# Side-chain replacements in a minibinder against a Fusarium oxysporum protein

The target was the alcohol dehydrogenase-like N-terminal domain-containing protein from Fusarium oxysporum.

Target sequence: MSNRYRKVVIPRYGDASVLEIVEDTLAAPASGHVQVAPIYAVFSGADINMRRGVYPSQQKPPLTPGYCLVSTVKANGTDSNTFKPGDIVACLTKYDAQAELVNLSQKHLIPVPASLDLQQVTALVLDWSTSLLR

Starting binder: GEEDDDDDDDDDDELIEILTKSLKELFEQVGKNGLNIEEAKKLKKELVEEALKKLKTPRPKPGYSYILPKPSEDVLKEIIQIQAELDAQ

The predicted pose of the binder on its target:
Amino acid sequence: MSNRYRKVVIPRYGDASVLEIVEDTLAAPASGHVQVAPIYAVFSGADINMRRGVYPSQQKPPLTPGYCLVSTVKANGTDSNTFKPGDIVACLTKYDAQAELVNLSQKHLIPVPASLDLQQVTALVLDWSTSLLR
Amino acid sequence: GEEDDDDDDDDDDELIEILTKSLKELFEQVGKNGLNIEEAKKLKKELVEEALKKLKTPRPKPGYSYILPKPSEDVLKEIIQIQAELDAQ
């Protein structure tokens, strides 16, 4: 059960009643990838717009929303040597972050500075991710 | 359903890489120079403004955000509940 996780899914455009929580099994992270666990769940008005299909460049449903994360590294894939379990990282994911676990390419992970409060870091990263909304 | 013949992802990949590079620079400067949160916010604004010049169209800001505890079944249900309440307004 350690690979079981839950995520939010937008299965089609619509109001909030379309949203689902889906339980799934997360594959082991591939070579060059890292499994992370978000420390916070983040949500903004952009997620509502994505659910309603407002952004012309967005991927079509079904999809998991979540533009960014600040997370703890849980496991490395083969040849993933940049980070170690327990490290705190940020990522501009554009999708997939509204989940208990996410596999991400390590080259997109950003080490989080120790000097800042993680809630403040999460707010900065979230505001940064809104630049992906178009 | 496959996305093999859809090339829109190339624009997103470039934008993600530009913004990721800028955010890496921010966090490196925070760590290296001991920046506090207010100094980090000023540098963030500069880096975001520079990255946005590469977009032809200004984007509207969403207007609100929520930072919730670690994702769990209850937290993910709360995200859905908040959206339902916002839709009702």

All structures and binding outcomes here were computed, not measured.

## 1. I37M/K44S

The I37M/K44S design's affinity was estimated to be higher than that of the starting binder. Both positions lay in the binder's second helix. Methionine kept isoleucine's contact with target Q120 and also reached L116. Serine gave up lysine's salt bridge to target D127 but hydrogen-bonded to W128. Either replacement could have supplied the gain. This design became the parent, the best so far and the basis for further replacements.

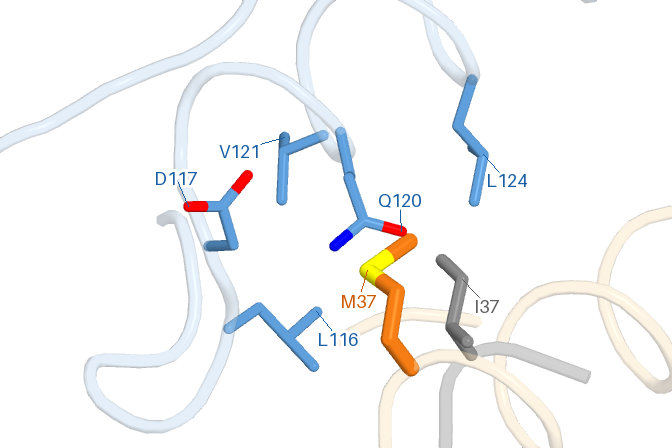
I37M near target L116, Q120 and L124, with the old side chain gray, the new one orange and target residues blue. Dashes in these pictures mark polar contacts in a single prediction; the text counts only contacts that most of the models share.

## 2. L23R/Y66I

With L23R/Y66I, the predicted verdict for binding was impairment. In the binder's first helix, L23 had nestled among target L92, I110, V125 and W128; arginine kept only I110 and W128. In the binder's strand, I66 preserved tyrosine's backbone hydrogen bond and contact with target F43. Placing a charge in a hydrophobic patch was the likelier cost, though it was not tested alone. The parent was retained.

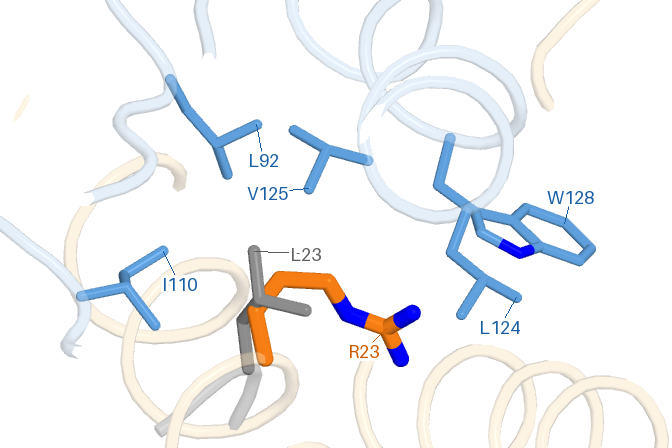
L23R with target L92, I110, V125 and W128.

## 3. D87M

Per the model, binding after D87M moved neither up nor down, so the parent stayed. Near the end of the binder's third helix, aspartate had formed salt bridges with target R51 and R52 and a hydrogen bond to the A16 backbone. Methionine simply rested against target D15 and A16. The charge pairs were apparently replaceable, perhaps because water competes for such interactions.

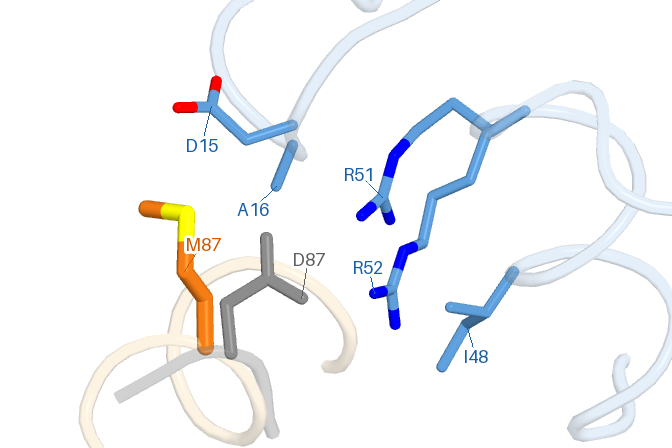
D87M with target D15, A16, R51 and R52.

## 4. L76Y

L76Y appeared inconsequential for predicted binding and was not kept. This third-helix leucine had touched target R6, K7, V8 and I21. Tyrosine retained V8 and I21, reached Q98 and A99, and hydrogen-bonded to the backbone of A99 and E100. Meanwhile binder K70 lost its backbone bond to target I39, so gains and losses may have cancelled.

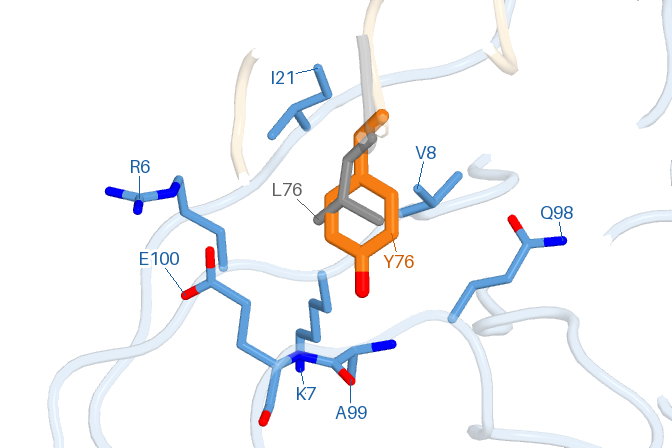
L76Y with target V8, I21, A99 and E100.

## 5. L15F/L68V

The L15F/L68V design's affinity was estimated to be lower than the parent's, and it was dropped. In the first helix, phenylalanine exchanged leucine's contact with target L132 for the more polar S131 and R134. In the strand, V68 added contacts with target V42 and F43, but neighbouring binder P69 lost its backbone bond to target A41. Either disturbance could have been responsible.

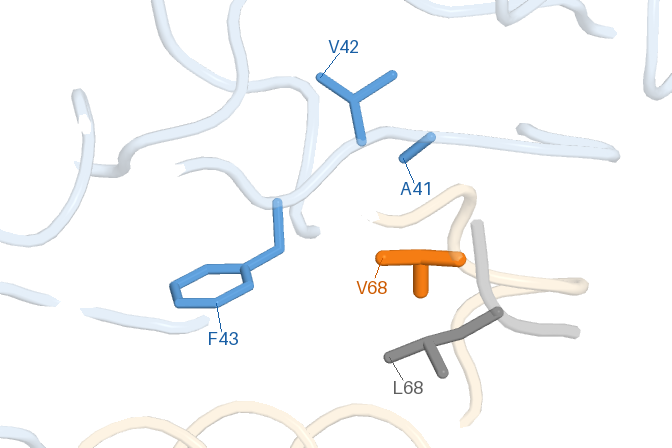
L68V with target A41, V42 and F43.

## 6. V48M/L86H

For V48M/L86H, the computed verdict was improvement. In the second helix, methionine kept valine's contact with target W128 and extended to D127. In the third, histidine stayed against target I48 but lost leucine's contact with F43. Methionine's longer, flexible chain plausibly covered the tryptophan's surroundings better, although its contribution was not isolated. Both replacements entered the new parent.

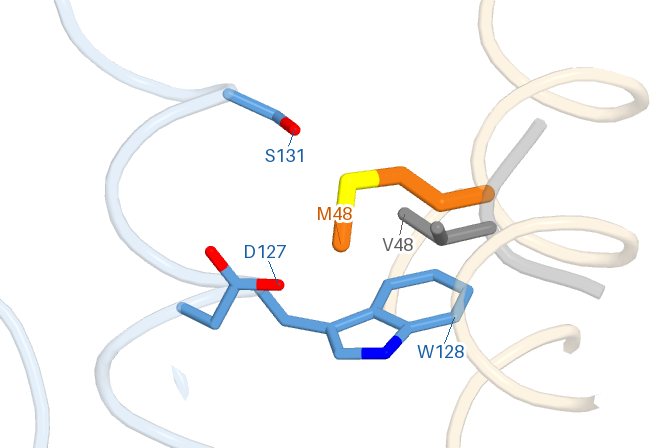
V48M with target D127, W128 and S131.

## 7. K70Y/I82S

Modelled binding moved downward after K70Y/I82S, leaving the parent in place. In the loop following the strand, Y70 lay against target I39 and Y40 but lacked lysine's backbone bond to I39. Binder P69 also lost its bond to target A41. In the third helix, S82 still touched target F43, with less nonpolar surface than isoleucine. Looser backbone pairing or thinner coverage of F43 could explain the decline.

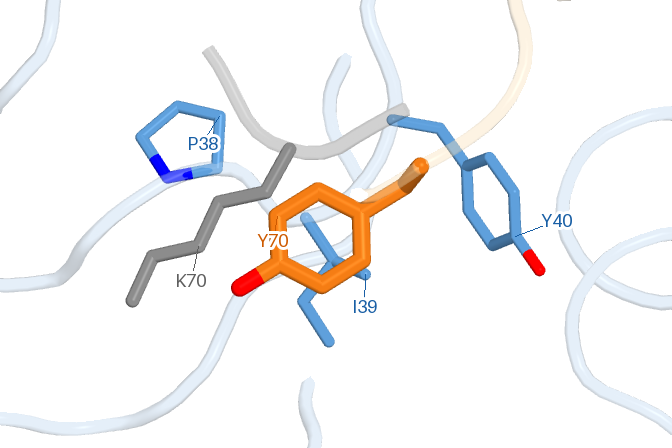
K70Y with target P38, I39 and Y40, the old binder laid onto the new pose.

## 8. Y64A/P71N

Y64A/P71N appeared detrimental to predicted binding and was discarded. Just before the strand, A64 lacked tyrosine's ring but kept the backbone bond to target G45. Just after it, P71 had fitted among target P38, Y40, A41, A99 and E100, whereas asparagine made no lasting contact. Vacating that niche was a plausible cause, though removing the aromatic ring may also have mattered.

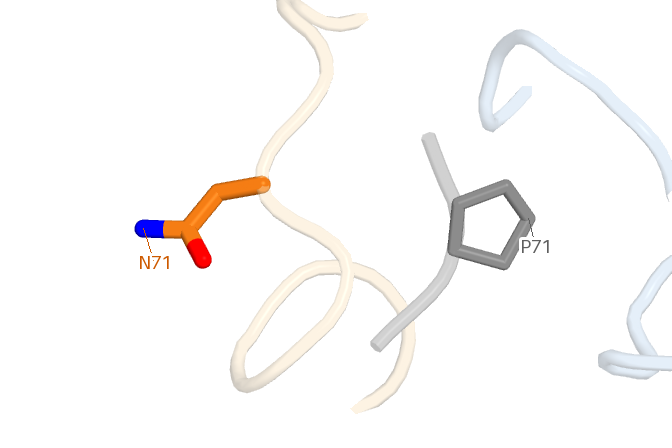
P71N, with the old binder laid onto the new pose and no target residue near enough to draw.

## 9. Q83S

The Q83S design's affinity was estimated to be close to that of the parent, which was kept. In the third helix, serine lost glutamine's contacts with target L19 and I48, but still touched F43 and hydrogen-bonded to R51. A small polar side chain apparently sufficed.

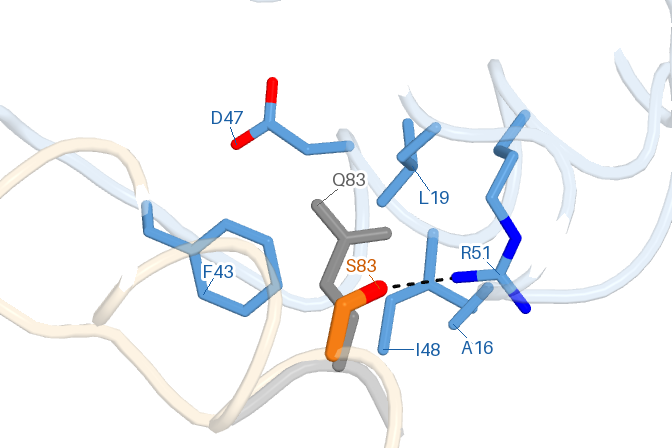
Q83S with target L19, F43, I48 and R51.

## 10. R59K/P60F

With R59K/P60F, the prediction was no change, and neither replacement was adopted. In the loop leading to the strand, arginine had bonded to target D127 and T130, including a salt bridge to the aspartate; lysine merely touched T130. Phenylalanine kept proline's contact with target L133 and added Y55 and R134. The extra surface may have offset the lost polar bonds.

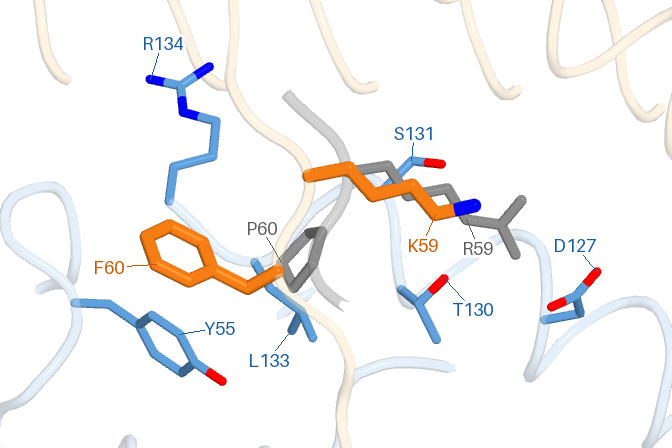
R59K/P60F with target Y55, D127, T130, L133 and R134.

## 11. E73K

Per the model, E73K shifted binding in neither direction, and the parent stood. Early in the third helix, glutamate and lysine both lay against target R6. The parent showed no salt bridge there, which may explain why reversing the charge was tolerated.

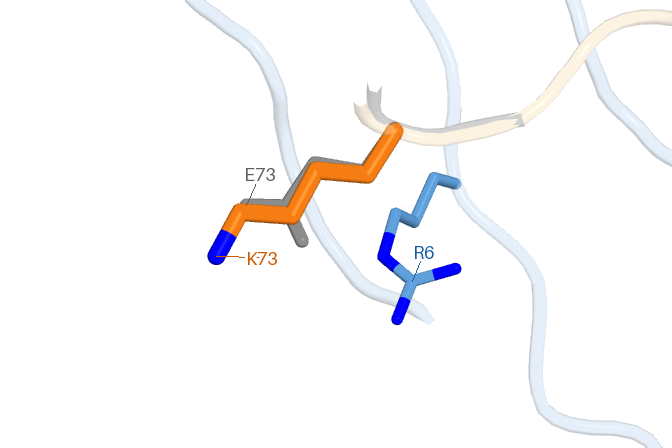
E73K beside target R6.

## 12. S72K

S72K appeared to have no consequence for predicted binding and was left out. In the loop before the third helix, serine only grazed target E100, and lysine did the same despite its complementary charge. Binder E73 gained a salt bridge to target R6, while binder P71 lost contact with E100. Nearby opposite charges did not guarantee a useful pair.

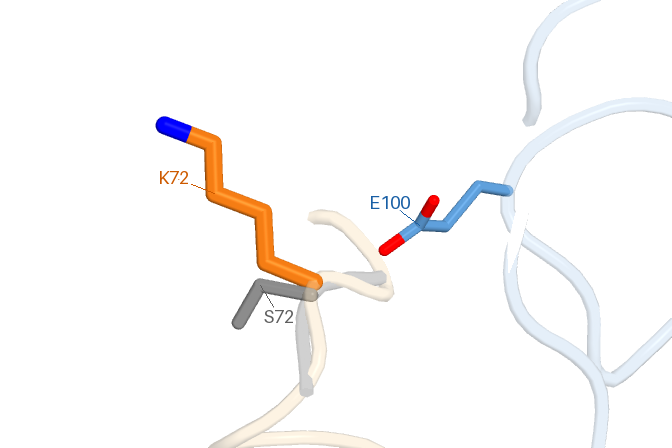
S72K near target E100.

## 13. K56G

The K56G design's affinity was estimated to be higher than the parent's. Just beyond the second helix, lysine had made no sustained target contact, whereas glycine's backbone hydrogen-bonded to target R134. The binder's loop also rearranged: P58 met target S131, and R59 met target Y55 and P56 while losing its salt bridge to D127. Glycine allows backbone angles that other residues disfavor, which probably helped the loop settle against the target. This design became the parent.

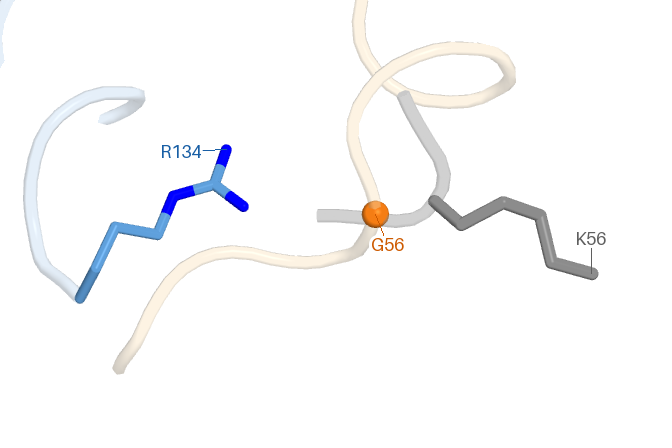
K56G beside target R134.

## 14. K70F

For K70F, the computed verdict was no change, so lysine stayed. Phenylalanine preserved this loop position's backbone bond to target I39 and touched E100, while binder P71 lost contact with target Y40 and E100. An aromatic ring was thus tolerated, suggesting that the decline with K70Y/I82S involved the lost backbone bonds or the serine rather than bulk alone.

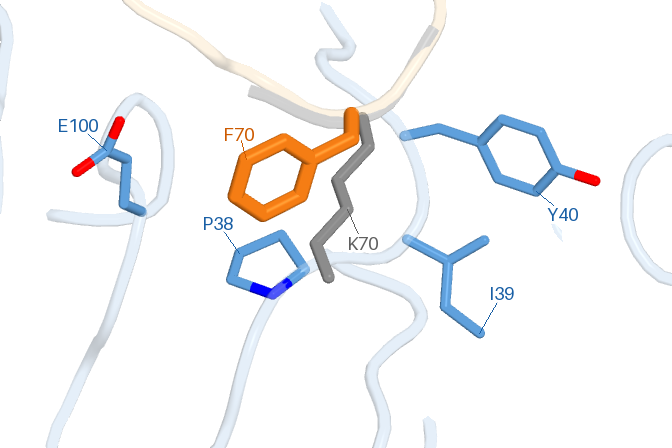
K70F with target I39, Y40 and E100.

## 15. P58M/P71I

Modelled binding fell after P58M/P71I, and the parent was retained. M58 lost proline's contact with target S131, and adjacent binder R59 lost its backbone bond to target L133. I71 kept target A41, A99 and E100 but not P38 or Y40. Like asparagine, isoleucine reproduced less of proline's fit, although neither was tested alone. Proline's rigidity may have helped shape both loops.

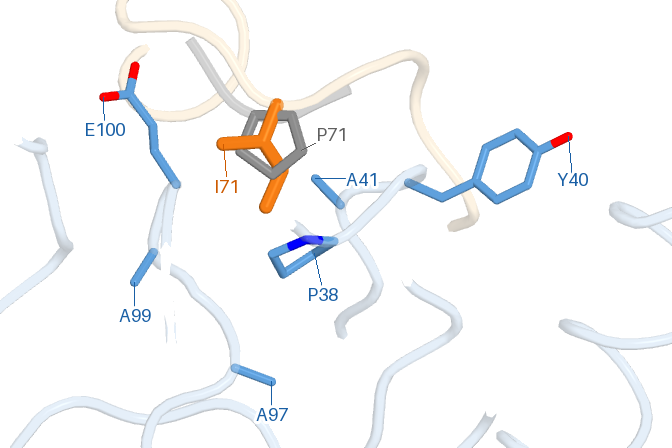
P71I with target P38, Y40, A41, A99 and E100.

## 16. L55I

L55I appeared neutral for predicted binding and was not carried forward. At the end of the second helix, both residues hydrogen-bonded to target R134 through their backbone. That interaction probably depended little on where the side chain branched.

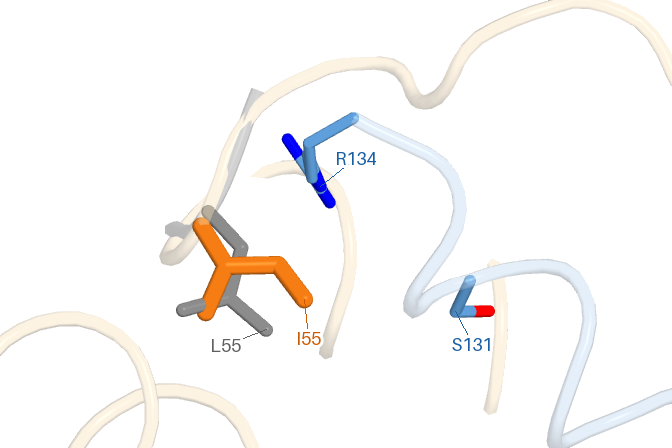
L55I with target S131 and R134.

## 17. V30H/N36R

The V30H/N36R design's affinity was estimated to be far lower than the parent's, and it was rejected. In the first helix, V30 had touched target P113 and L116 and made a backbone hydrogen bond to S115; histidine retained only L116. In the following loop, N36 had brushed target L116, and arginine found no stable partner. Farther away, binder L19 lost target S131 and L132 and met L92. The larger, polar histidine may have displaced the helix, but the replacements were not separated.

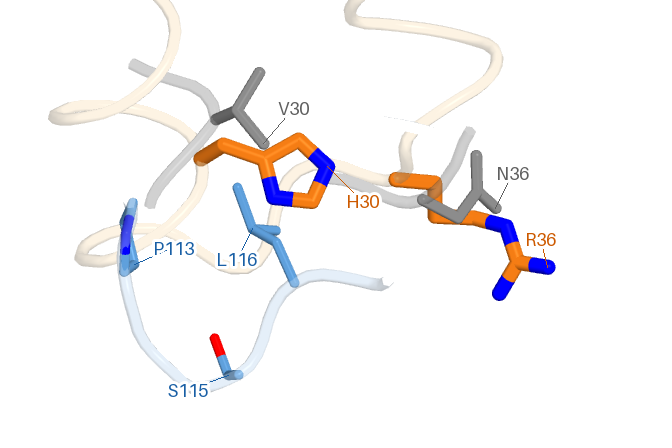
V30H/N36R with target P113, S115 and L116.

## 18. L23W

With L23W, the predicted verdict was impairment, and the parent was kept. Tryptophan retained target I110 and W128 and added L124 and V125, but lost L92. Binder S22 also lost contact with target W128. Arginine at this first-helix position had brought both of these losses too, suggesting that the site suited leucine's size and shape as well as its hydrophobicity.

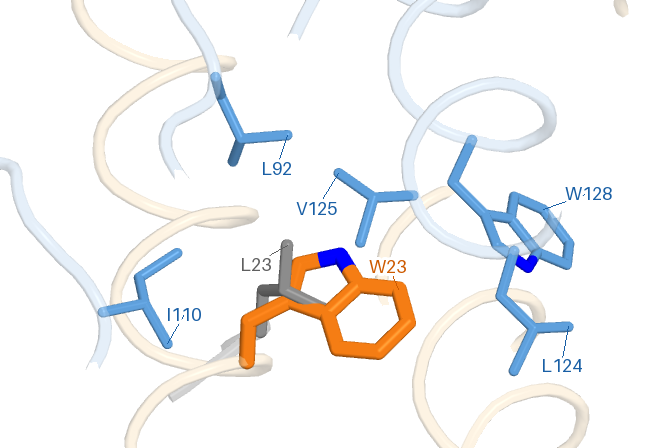
L23W with target L92, I110, L124, V125 and W128.

## The best design and the target's preferences

The best design was that of section 13, carrying I37M/K44S/V48M/K56G/L86H. Its predicted binding was far better than that of the starting binder, with a confidently modelled interface.

Final binder: GEEDDDDDDDDDDELIEILTKSLKELFEQVGKNGLNMEEAKKLSKELMEEALKKLGTPRPKPGYSYILPKPSEDVLKEIIQIQAEHDAQ

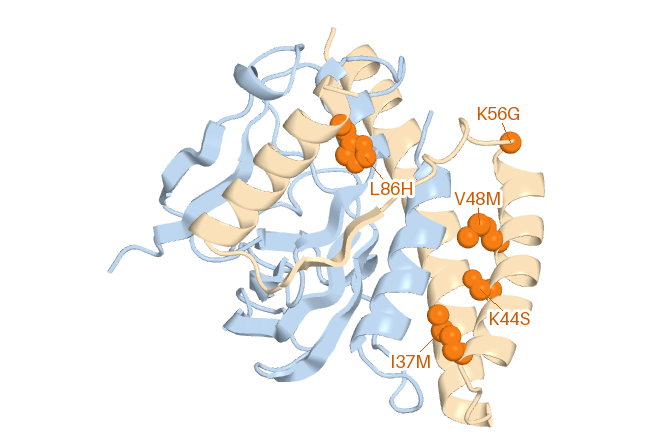
The final complex, with the target pale blue, the binder pale orange and side chains differing from the start as orange spheres.

The predictions favored fitted nonpolar side chains over the target surface running from I110 through L116 to W128. Binder L19, L23, F27 and V30 covered it, with direct evidence for keeping leucine at 23. Methionines at 37 and 48 extended the coverage, and serine at 44 hydrogen-bonded to target W128, though each of these arrived in a paired replacement.

They also favored preserving backbone geometry: glycine at binder 56 beside target R134, prolines at 58 and 71, and hydrogen bonds from binder 66–70 to target I39, A41 and F43. The third helix was more permissive, tolerating single replacements at 73, 76, 83 and 87 without predicted gain.

The choices to avoid, on these predictions, were bulky or charged residues at binder 23, replacements that loosened the backbone pairing or dislodged P71, and above all the combination of histidine at 30 with arginine at 36.